User: The target is dihydrofolate reductase from Haliscomenobacteraceae: MKKTIIAAKSDNNAIGIKQTLPWHMPADIKFFLAQIQNGYLLTGRNSYLTPEGLGLFAKRKDVIVVTRQKDYQAANANVVHSVEEAFALAETLGVQQLNILGGAEIYAQTIHLADEMIITEIHAICEGDTFFPEIDLSFWKETKREDHPADEENPHPYSFVWYQPI

The starting minibinder is: SKFSPEERAALEARPITAEDLEEVRREIEAVSSKLSKTTLEFLYMALENARRSRDPGFLINLREYVASQ

The predicted pose of the binder on its target:
Amino acid sequence: MKKTIIAAKSDNNAIGIKQTLPWHMPADIKFFLAQIQNGYLLTGRNSYLTPEGLGLFAKRKDVIVVTRQKDYQAANANVVHSVEEAFALAETLGVQQLNILGGAEIYAQTIHLADEMIITEIHAICEGDTFFPEIDLSFWKETKREDHPADEENPHPYSFVWYQPI
Amino acid sequence: SKFSPEERAALEARPITAEDLEEVRREIEAVSSKLSKTTLEFLYMALENARRSRDPGFLINLREYVASQ
């Protein structure tokens, strides 16, 4: 099973503020949807219940939600109580591609277990209350980068960056 | 949480009506001044997903987010 972390982060590693995105970047949303088109989704309960989660992928049945809340149920998702349980369930289901969508706790637990990372860099300093973990370049090698300027619809310059283990 | 487990179960047991969807739309509008354009776009997308899926549990999750604002 291939495990891919997919995230967008600011220059100061912000990924969220007040349970939503710290930016307005339609190009990142379009890229994100393309990356998650195939495979299962792995997300924490808090990220699943954000406006982004509710709008973009909550109708999908190919979702595993991680929560410590034992009484939590989701109509269209598989609910588990640890990352280890999520991986075990994905293997039992015959999942070949697992897309890890965060939030911050899920990223922190999986960054040394993933086979690949696809990171959108939003080239701005953003106020945040949740953050992407530091990328240890002794473990991760950048293998591809696509740089884009800001434009009329995207207020900040941004890059799509692919990482693989060294 | 806005809903108790018993309230959630009762709501999940009945079909979504057009009035339910309109009530949630008004709830979103009531907090709209506190929310970014991006957040509002996702909430309206989520409401459309609830309308298409007819999934009461999904609509309840949306209402709980809106009530927390």
């Amino acid at each position: 099973m291939k495990k891919t972390i997919i995230a967008a982060k600011s220059d100061n590693n912000a990924i969220g503020i007040k349970q939503t995105l710290p930016w307005h970047m339609p190009a990142d949303i379009k890229f994100f949807l393309a990356q998650i088109q195939n495979g299962y989704l792995l997300t924490g309960r808090n990220s699943y219940l954000t406006p982004e989660g509710l709008g973009l992928f909550a109708k999908r049945k190919d979702v595993i939600v991680v929560t410590r809340q034992k009484d939590y149920q989701a109509a269209n998702a598989n609910v588990v109580h640890s990352v280890e349980e999520a991986f075990a369930l994905a293997e039992t289901l015959g999942v070949q591609q697992l897309n890890i969508l965060g939030g911050a706790e899920i990223y922190a637990q999986t960054i040394h277990l993933a086979d690949e990372m696809i990171i959108t860099e939003i080239h701005a300093i953003c106020e945040g209350d949740t953050f992407f973990p530091e990328i240890d370049l002794s473990f991760w090698k950048e293998t591809k980068r696509e740089d884009h300027p800001a434009d009329e619809e995207n207020p900040h310059p941004y890059s799509f960056v692919w990482y693989q283990p060294i | 949480s806005k809903f108790s487990p018993e309230e959630r179960a009762a709501l999940e047991a009945r079909p979504i009506t057009a009035e339910d969807l309109e009530e949630v739309r008004r709830e979103i509008e009531a907090v709209s001044s506190k929310l970014s354009k991006t957040t509002l776009e996702f909430l309206y997308m989520a409401l459309e997903n609830a309308r298409r899926s007819r999934d009461p549990g999904f609509l309840i999750n949306l209402r709980e987010y809106v009530a927390s604002q």

Where do they meet?

Advisor: The structures and binding effects described here, however plausible, are computed rather than measured. On binder helix 3, T38 and T39 hydrogen-bond to target loop residues H24 and T20, respectively, while F42 rests against target I29, P51, E52 and L56. The helix continues past target L54, G55 and K59. Binder helix 4 lies against target L49, P51, L54 and A58. Each mutant is made from and compared with the incumbent, the best design so far.

User: What does K37E/M45I do?

Advisor: It is predicted to bind worse, so the start remains the incumbent. On binder helix 3, K37 has no stable partner and M45 lies against target G55. The mutant cannot be placed reliably, and neither replacement can be singled out.

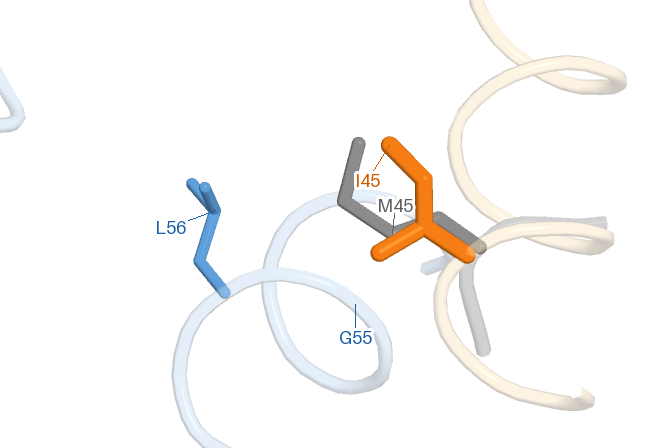
M45I beside target G55 and L56, with the old side chain gray, the new one orange and target residues blue. Each close-up shows one of several predicted models, with close polar atoms joined by dashes; some don't hold up in repeat predictions, and the text doesn't count them.

User: And D55Q, in a binder loop?

Advisor: Predicted affinity increases, and this mutant becomes the incumbent. Binder D55 only grazes target A75 and N76, whereas glutamine hydrogen-bonds to N76, probably helped by its longer reach. Binder R52 also ceases to sit near the like charge of target K59.

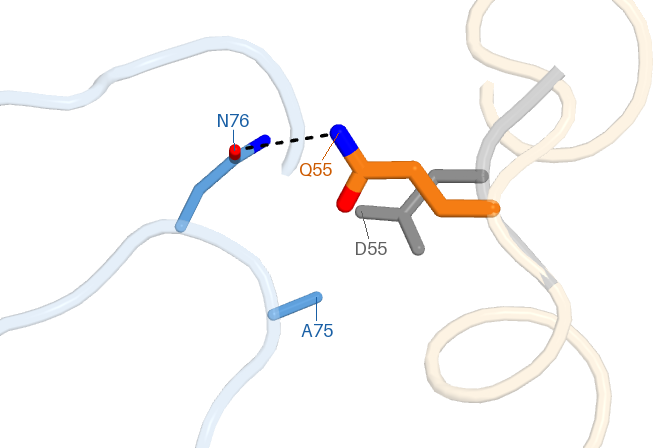
D55Q beside target A75 and N76.

User: What about F42N?

Advisor: This mutant is predicted to bind far worse. Binder F42 spans target I29, P51, E52 and L56, and with asparagine no dependable binding arrangement emerges. A small polar amide presumably cannot replace the ring on this largely nonpolar patch.

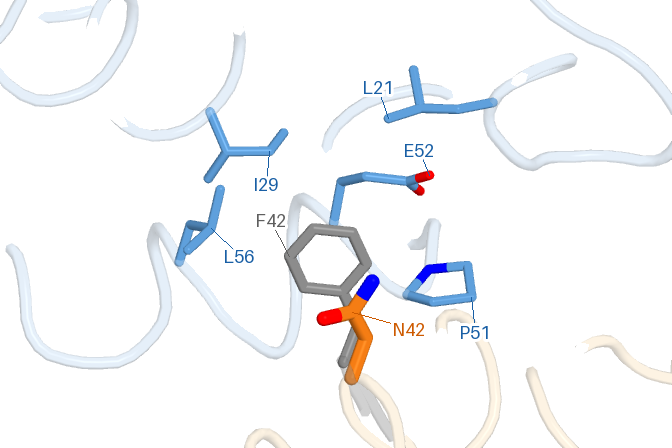
F42N overlaid on the incumbent's pose, with target L21, I29, P51, E52 and L56.

User: How does F58L fare on helix 4?

Advisor: Predicted affinity increases greatly, so F58L joins D55Q in the incumbent. Phenylalanine touches target L54 and A58; leucine keeps only A58, while binder N49 gains contact with target K59. The smaller side chain may let the helices settle better, though the contacts alone do not explain so large a gain.

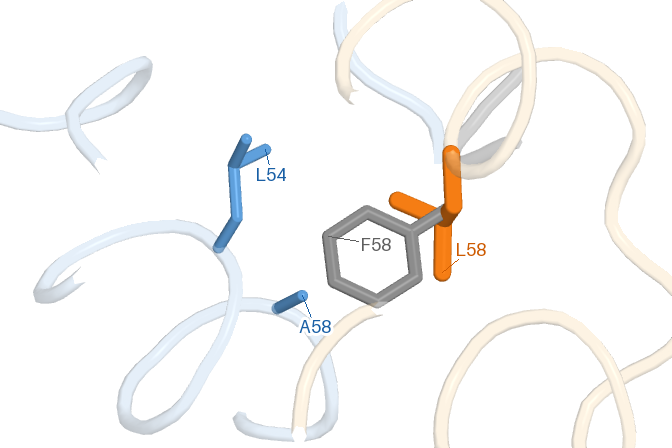
F58L beside target L54 and A58.

User: What happens with K37E/L58R?

Advisor: Predicted affinity decreases sharply. Binder residue 37 touches target H24 either way, and arginine trades leucine's packing on target A58 for a hydrogen bond to its backbone. Binder Y65 and Q69 gain bonds to the target backbone at Q19 and K18, but binder Q55 loses target N76 and binder L62 loses target L54. The new bonds apparently cannot offset the losses, though either replacement could be responsible.

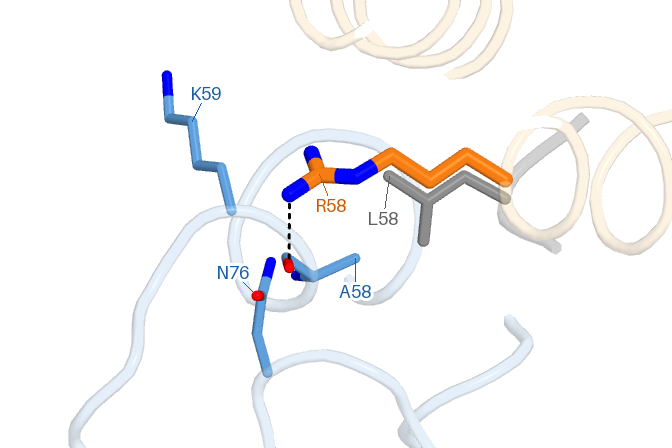
L58R beside target A58, K59 and N76.

User: And S68Y?

Advisor: It is predicted to bind worse. S68, on binder helix 4, just brushes target Q19, and tyrosine finds no lasting partner. Binder L62 also loses contact with target L54, so the added bulk may disturb the helix's seating.

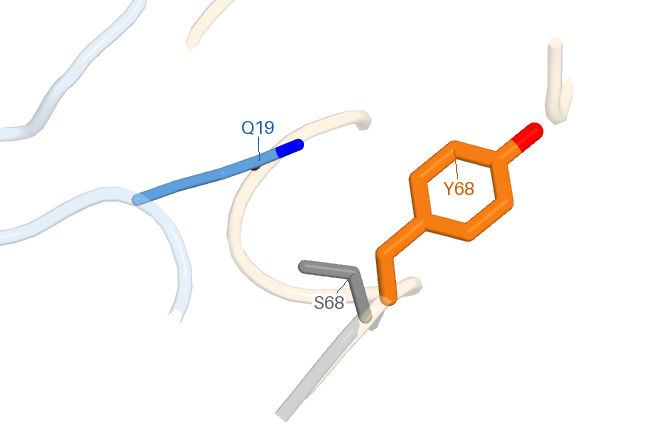
S68Y beside target Q19.

User: What does T38S do on helix 3?

Advisor: Predicted affinity decreases greatly. Binder T38 packs against target H24 and hydrogen-bonds to it through both backbone and side chain. Serine keeps the hydroxyl but lacks the methyl group. The mutant's placement is uncertain, so contacts cannot show why this small change costs so much here.

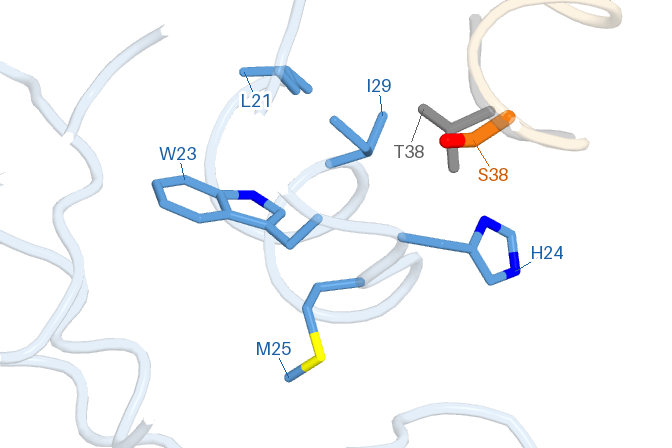
T38S overlaid on the incumbent's pose, with target L21, W23, H24, M25 and I29.

User: And next door, T39S?

Advisor: Predicted affinity is about the same, and the incumbent stays. Binder T39 hydrogen-bonds to target T20 and touches both T20 and P51; serine keeps only P51. Binder N49 and L62 lose their contacts with target L54, but binder Y65 gains packing there and a bond to the target Q19 backbone, which may compensate.

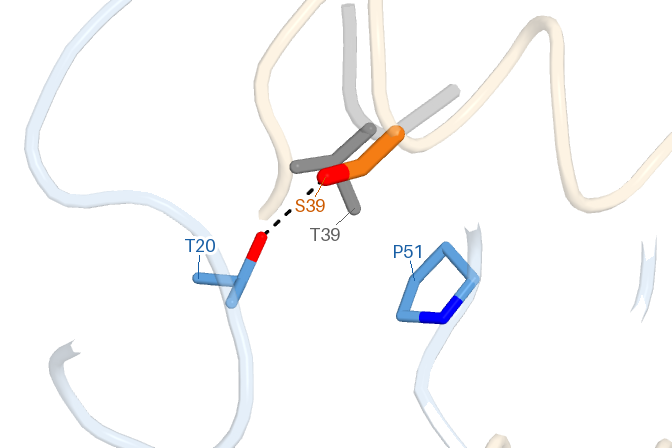
T39S beside target T20 and P51.

User: How about T38N?

Advisor: The mutant is predicted to bind far worse. Asparagine still touches and hydrogen-bonds to target H24 and adds a bond to the target W23 backbone, but the binder's backbone bond to H24 disappears. Binder K37 also loses target H24, and binder N49 and L62 lose target L54. Accommodating the amide may shift the wider interface.

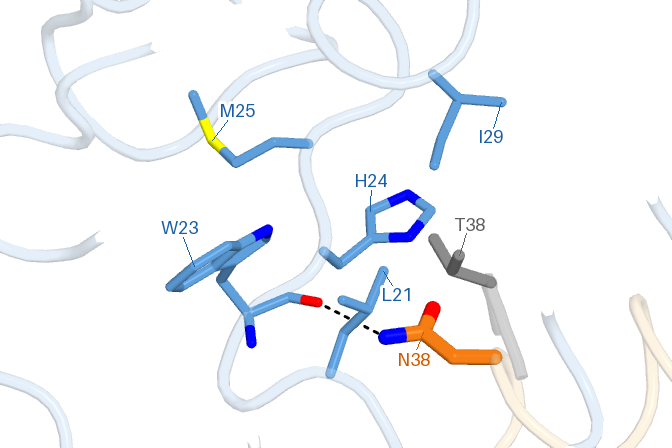
T38N beside target L21, W23, H24, M25 and I29.

User: What comes of Y65T on helix 4?

Advisor: A large decrease in predicted affinity. Tyrosine lies against target Q19 and P51, while threonine bonds to the target L49 backbone and touches target T50, P51 and L54. These contacts do not readily explain the drop, though the ring's broad surface and reach toward Q19 may matter.

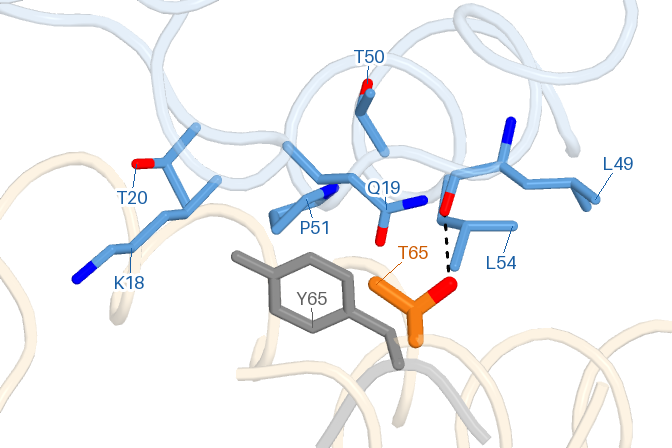
Y65T beside target K18, Q19, T20, L49, T50, P51 and L54.

User: And L43M/R52E, both on helix 3?

Advisor: This mutant is predicted to bind better, and both replacements enter the incumbent. Methionine rests on target P51 as leucine does. Binder R52 has no steady partner, whereas glutamate forms a salt bridge with target K59, and binder N61 gains contact with target L54. Charge pairing is a plausible cause, but neither replacement is tested alone.

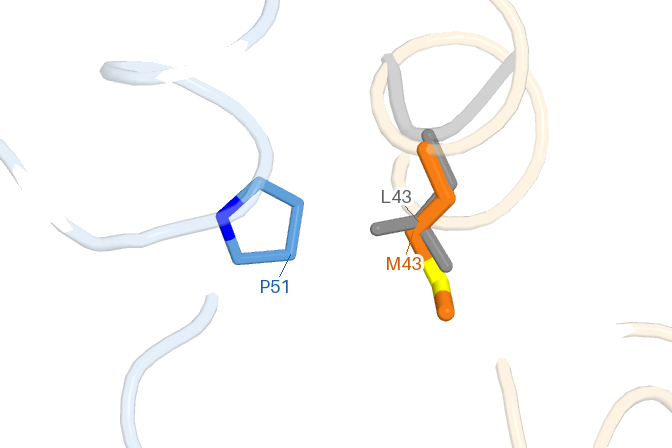
L43M beside target P51.

User: What does N49W do?

Advisor: Predicted affinity decreases. N49, on binder helix 3, hydrogen-bonds to the backbone of target L54 and G55 and touches target K59. Tryptophan keeps only the K59 contact. Binder E52 loses its salt bridge, and binder T38 and T39 lose packing on target H24 and T20. A compact amide seems to suit this exposed backbone better than a bulky ring.

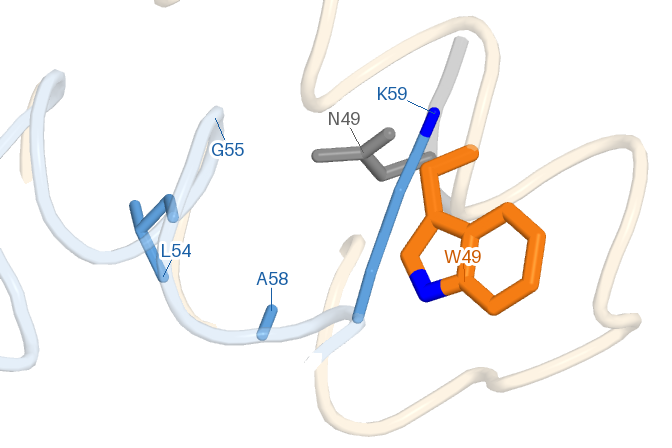
N49W beside target L54, G55, A58 and K59.

User: How does A46K/E52Q fare?

Advisor: It is predicted to bind far worse, with no trustworthy placement. In the incumbent, binder A46 sits against target L54 and binder E52 pairs with target K59. Lysine may crowd a tight, nonpolar spot, and neutral glutamine cannot form the salt bridge, but their effects cannot be separated.

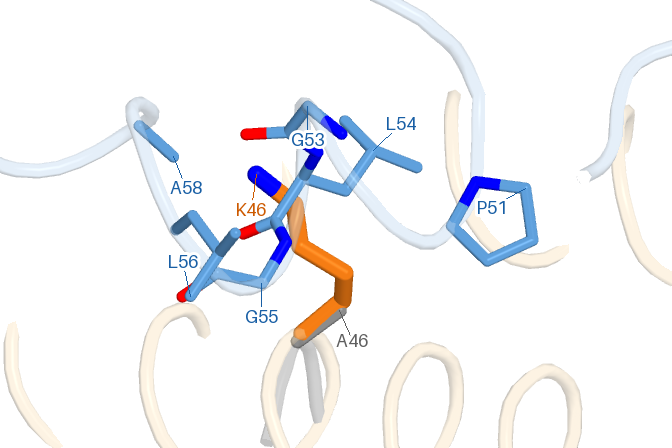
A46K overlaid on the incumbent's pose, with target P51, G53, L54, G55, L56 and A58.

User: What about K37E/Q69F?

Advisor: Predicted affinity decreases steeply. Binder residue 37 still touches target H24, and the binder's terminal residue 69 only skims target K18 before and after. Binder M45 even gains contact with target L56, and binder Y65 bonds to the target K18 backbone. The contacts leave this loss unexplained.

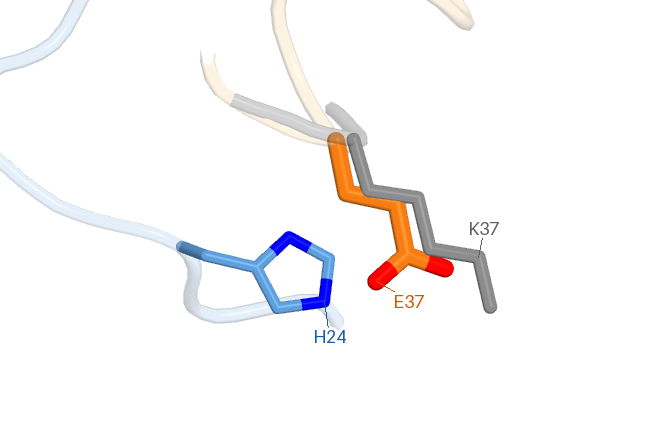
K37E beside target H24.

User: And D20E/T38S?

Advisor: Predicted affinity is essentially unchanged, so neither replacement is kept. Residue 20, on binder helix 2, has no consistent target contact in either form. Binder S38 keeps threonine's hydrogen bond and packing with target H24, and binder Y65 gains a bond to the target K18 backbone. Given the large loss with T38S alone, serine's effect seems to depend on context, perhaps D20E or the incumbent's L43M/R52E.

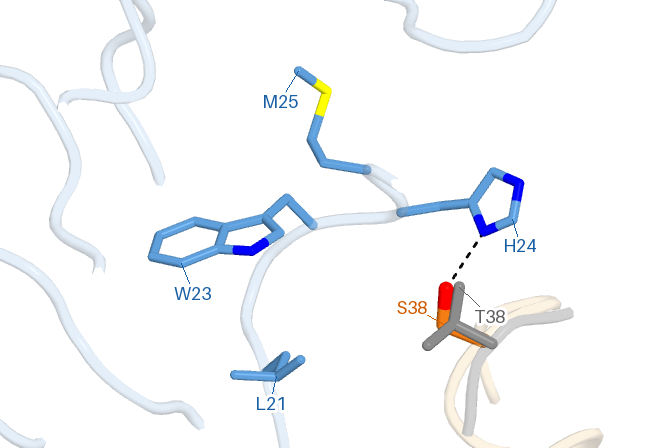
T38S beside target L21, W23, H24 and M25.

User: What happens with F42A/L62P?

Advisor: The mutant is predicted to bind far worse and cannot be positioned with confidence. Alanine removes the ring that covers target I29, P51, E52 and L56. Proline replaces a leucine touching target L54 and may distort binder helix 4. Either or both could account for the loss.

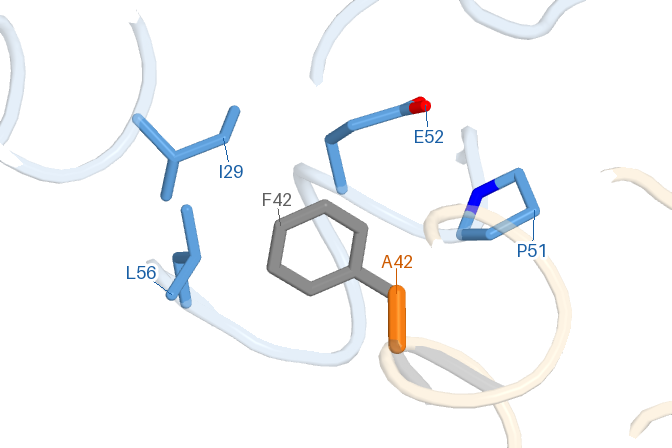
F42A overlaid on the incumbent's pose, with target I29, P51, E52 and L56.

User: And L62S by itself?

Advisor: Predicted affinity decreases greatly. Binder L62 rests against target L54, which serine hardly reaches. Binder N61 also loses L54, and binder T39 loses packing on target T20. This suggests that a sizeable nonpolar side chain here helps seat both helices.

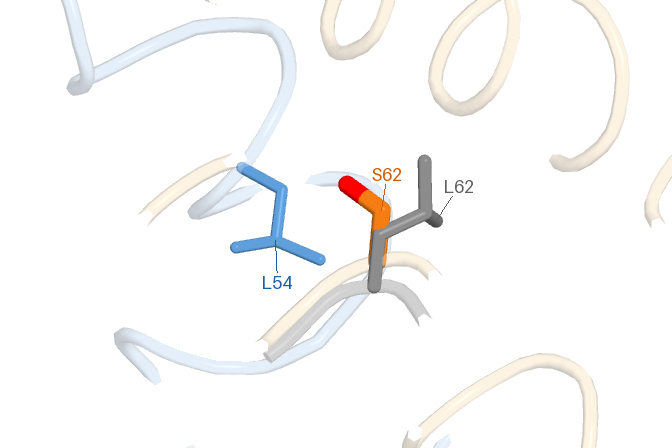
L62S beside target L54.

User: What does M45I do alone?

Advisor: It is predicted to bind worse. Both side chains lie against target G55, but binder N49 loses its bond to the target L54 backbone. Isoleucine branches close to the main chain and may fit this surface less easily than flexible methionine.

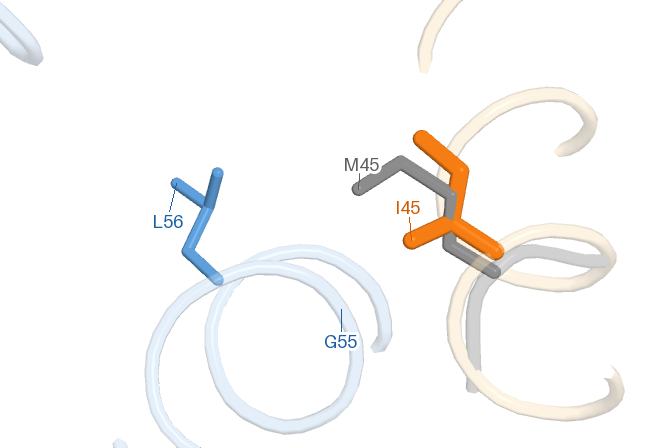
M45I beside target G55 and L56.

User: Which design ranks highest overall?

Advisor: The incumbent carrying L43M/R52E/D55Q/F58L, which is predicted to bind far better than the start and has a confidently modelled interface. Its sequence is: SKFSPEERAALEARPITAEDLEEVRREIEAVSSKLSKTTLEFMYMALENARESRQPGLLINLREYVASQ

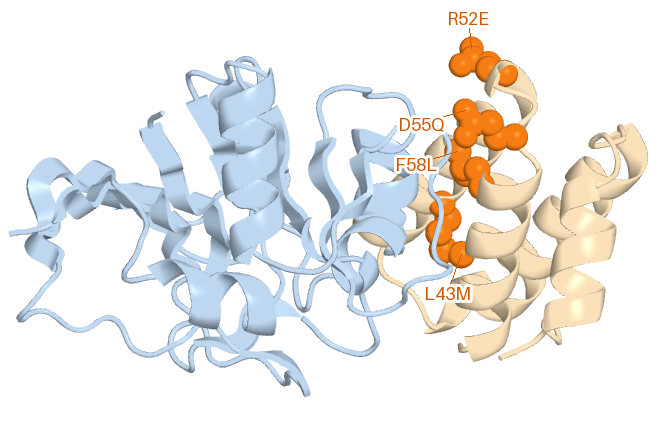
The final complex, with the target pale blue, the binder pale orange and the side chains of L43M/R52E/D55Q/F58L as orange spheres.

User: What does this target want from a binder?

Advisor: The predictions favor nonpolar cover over the target surface around I29, P51, L54, L56 and A58. On the binder, that means aromatic F42 and Y65, leucine at 62, leucine rather than phenylalanine at 58, and flexible methionine at 45. Small A46 probably helps, though it is changed only in a pair.

Around that patch, they favor compact polar groups: binder T38 at target H24, where serine is tolerated in just one context, and binder N49 at the backbone of target L54 and G55. Binder position 39 accepts threonine or serine. Glutamine is preferred to aspartate at binder 55, although its bond to target N76 is not a steady feature of the final complex. Binder E52, facing target K59, is favored together with binder M43.

They disfavor small polar replacements at binder 42, 62 and 65, asparagine at 38, and bulky rings at 49 and 68. Every mutant containing K37E is also predicted to bind worse, though that replacement is never isolated. Extra hydrogen bonds alone are a poor guide, since several mutants gain them while losing packing and predicted affinity.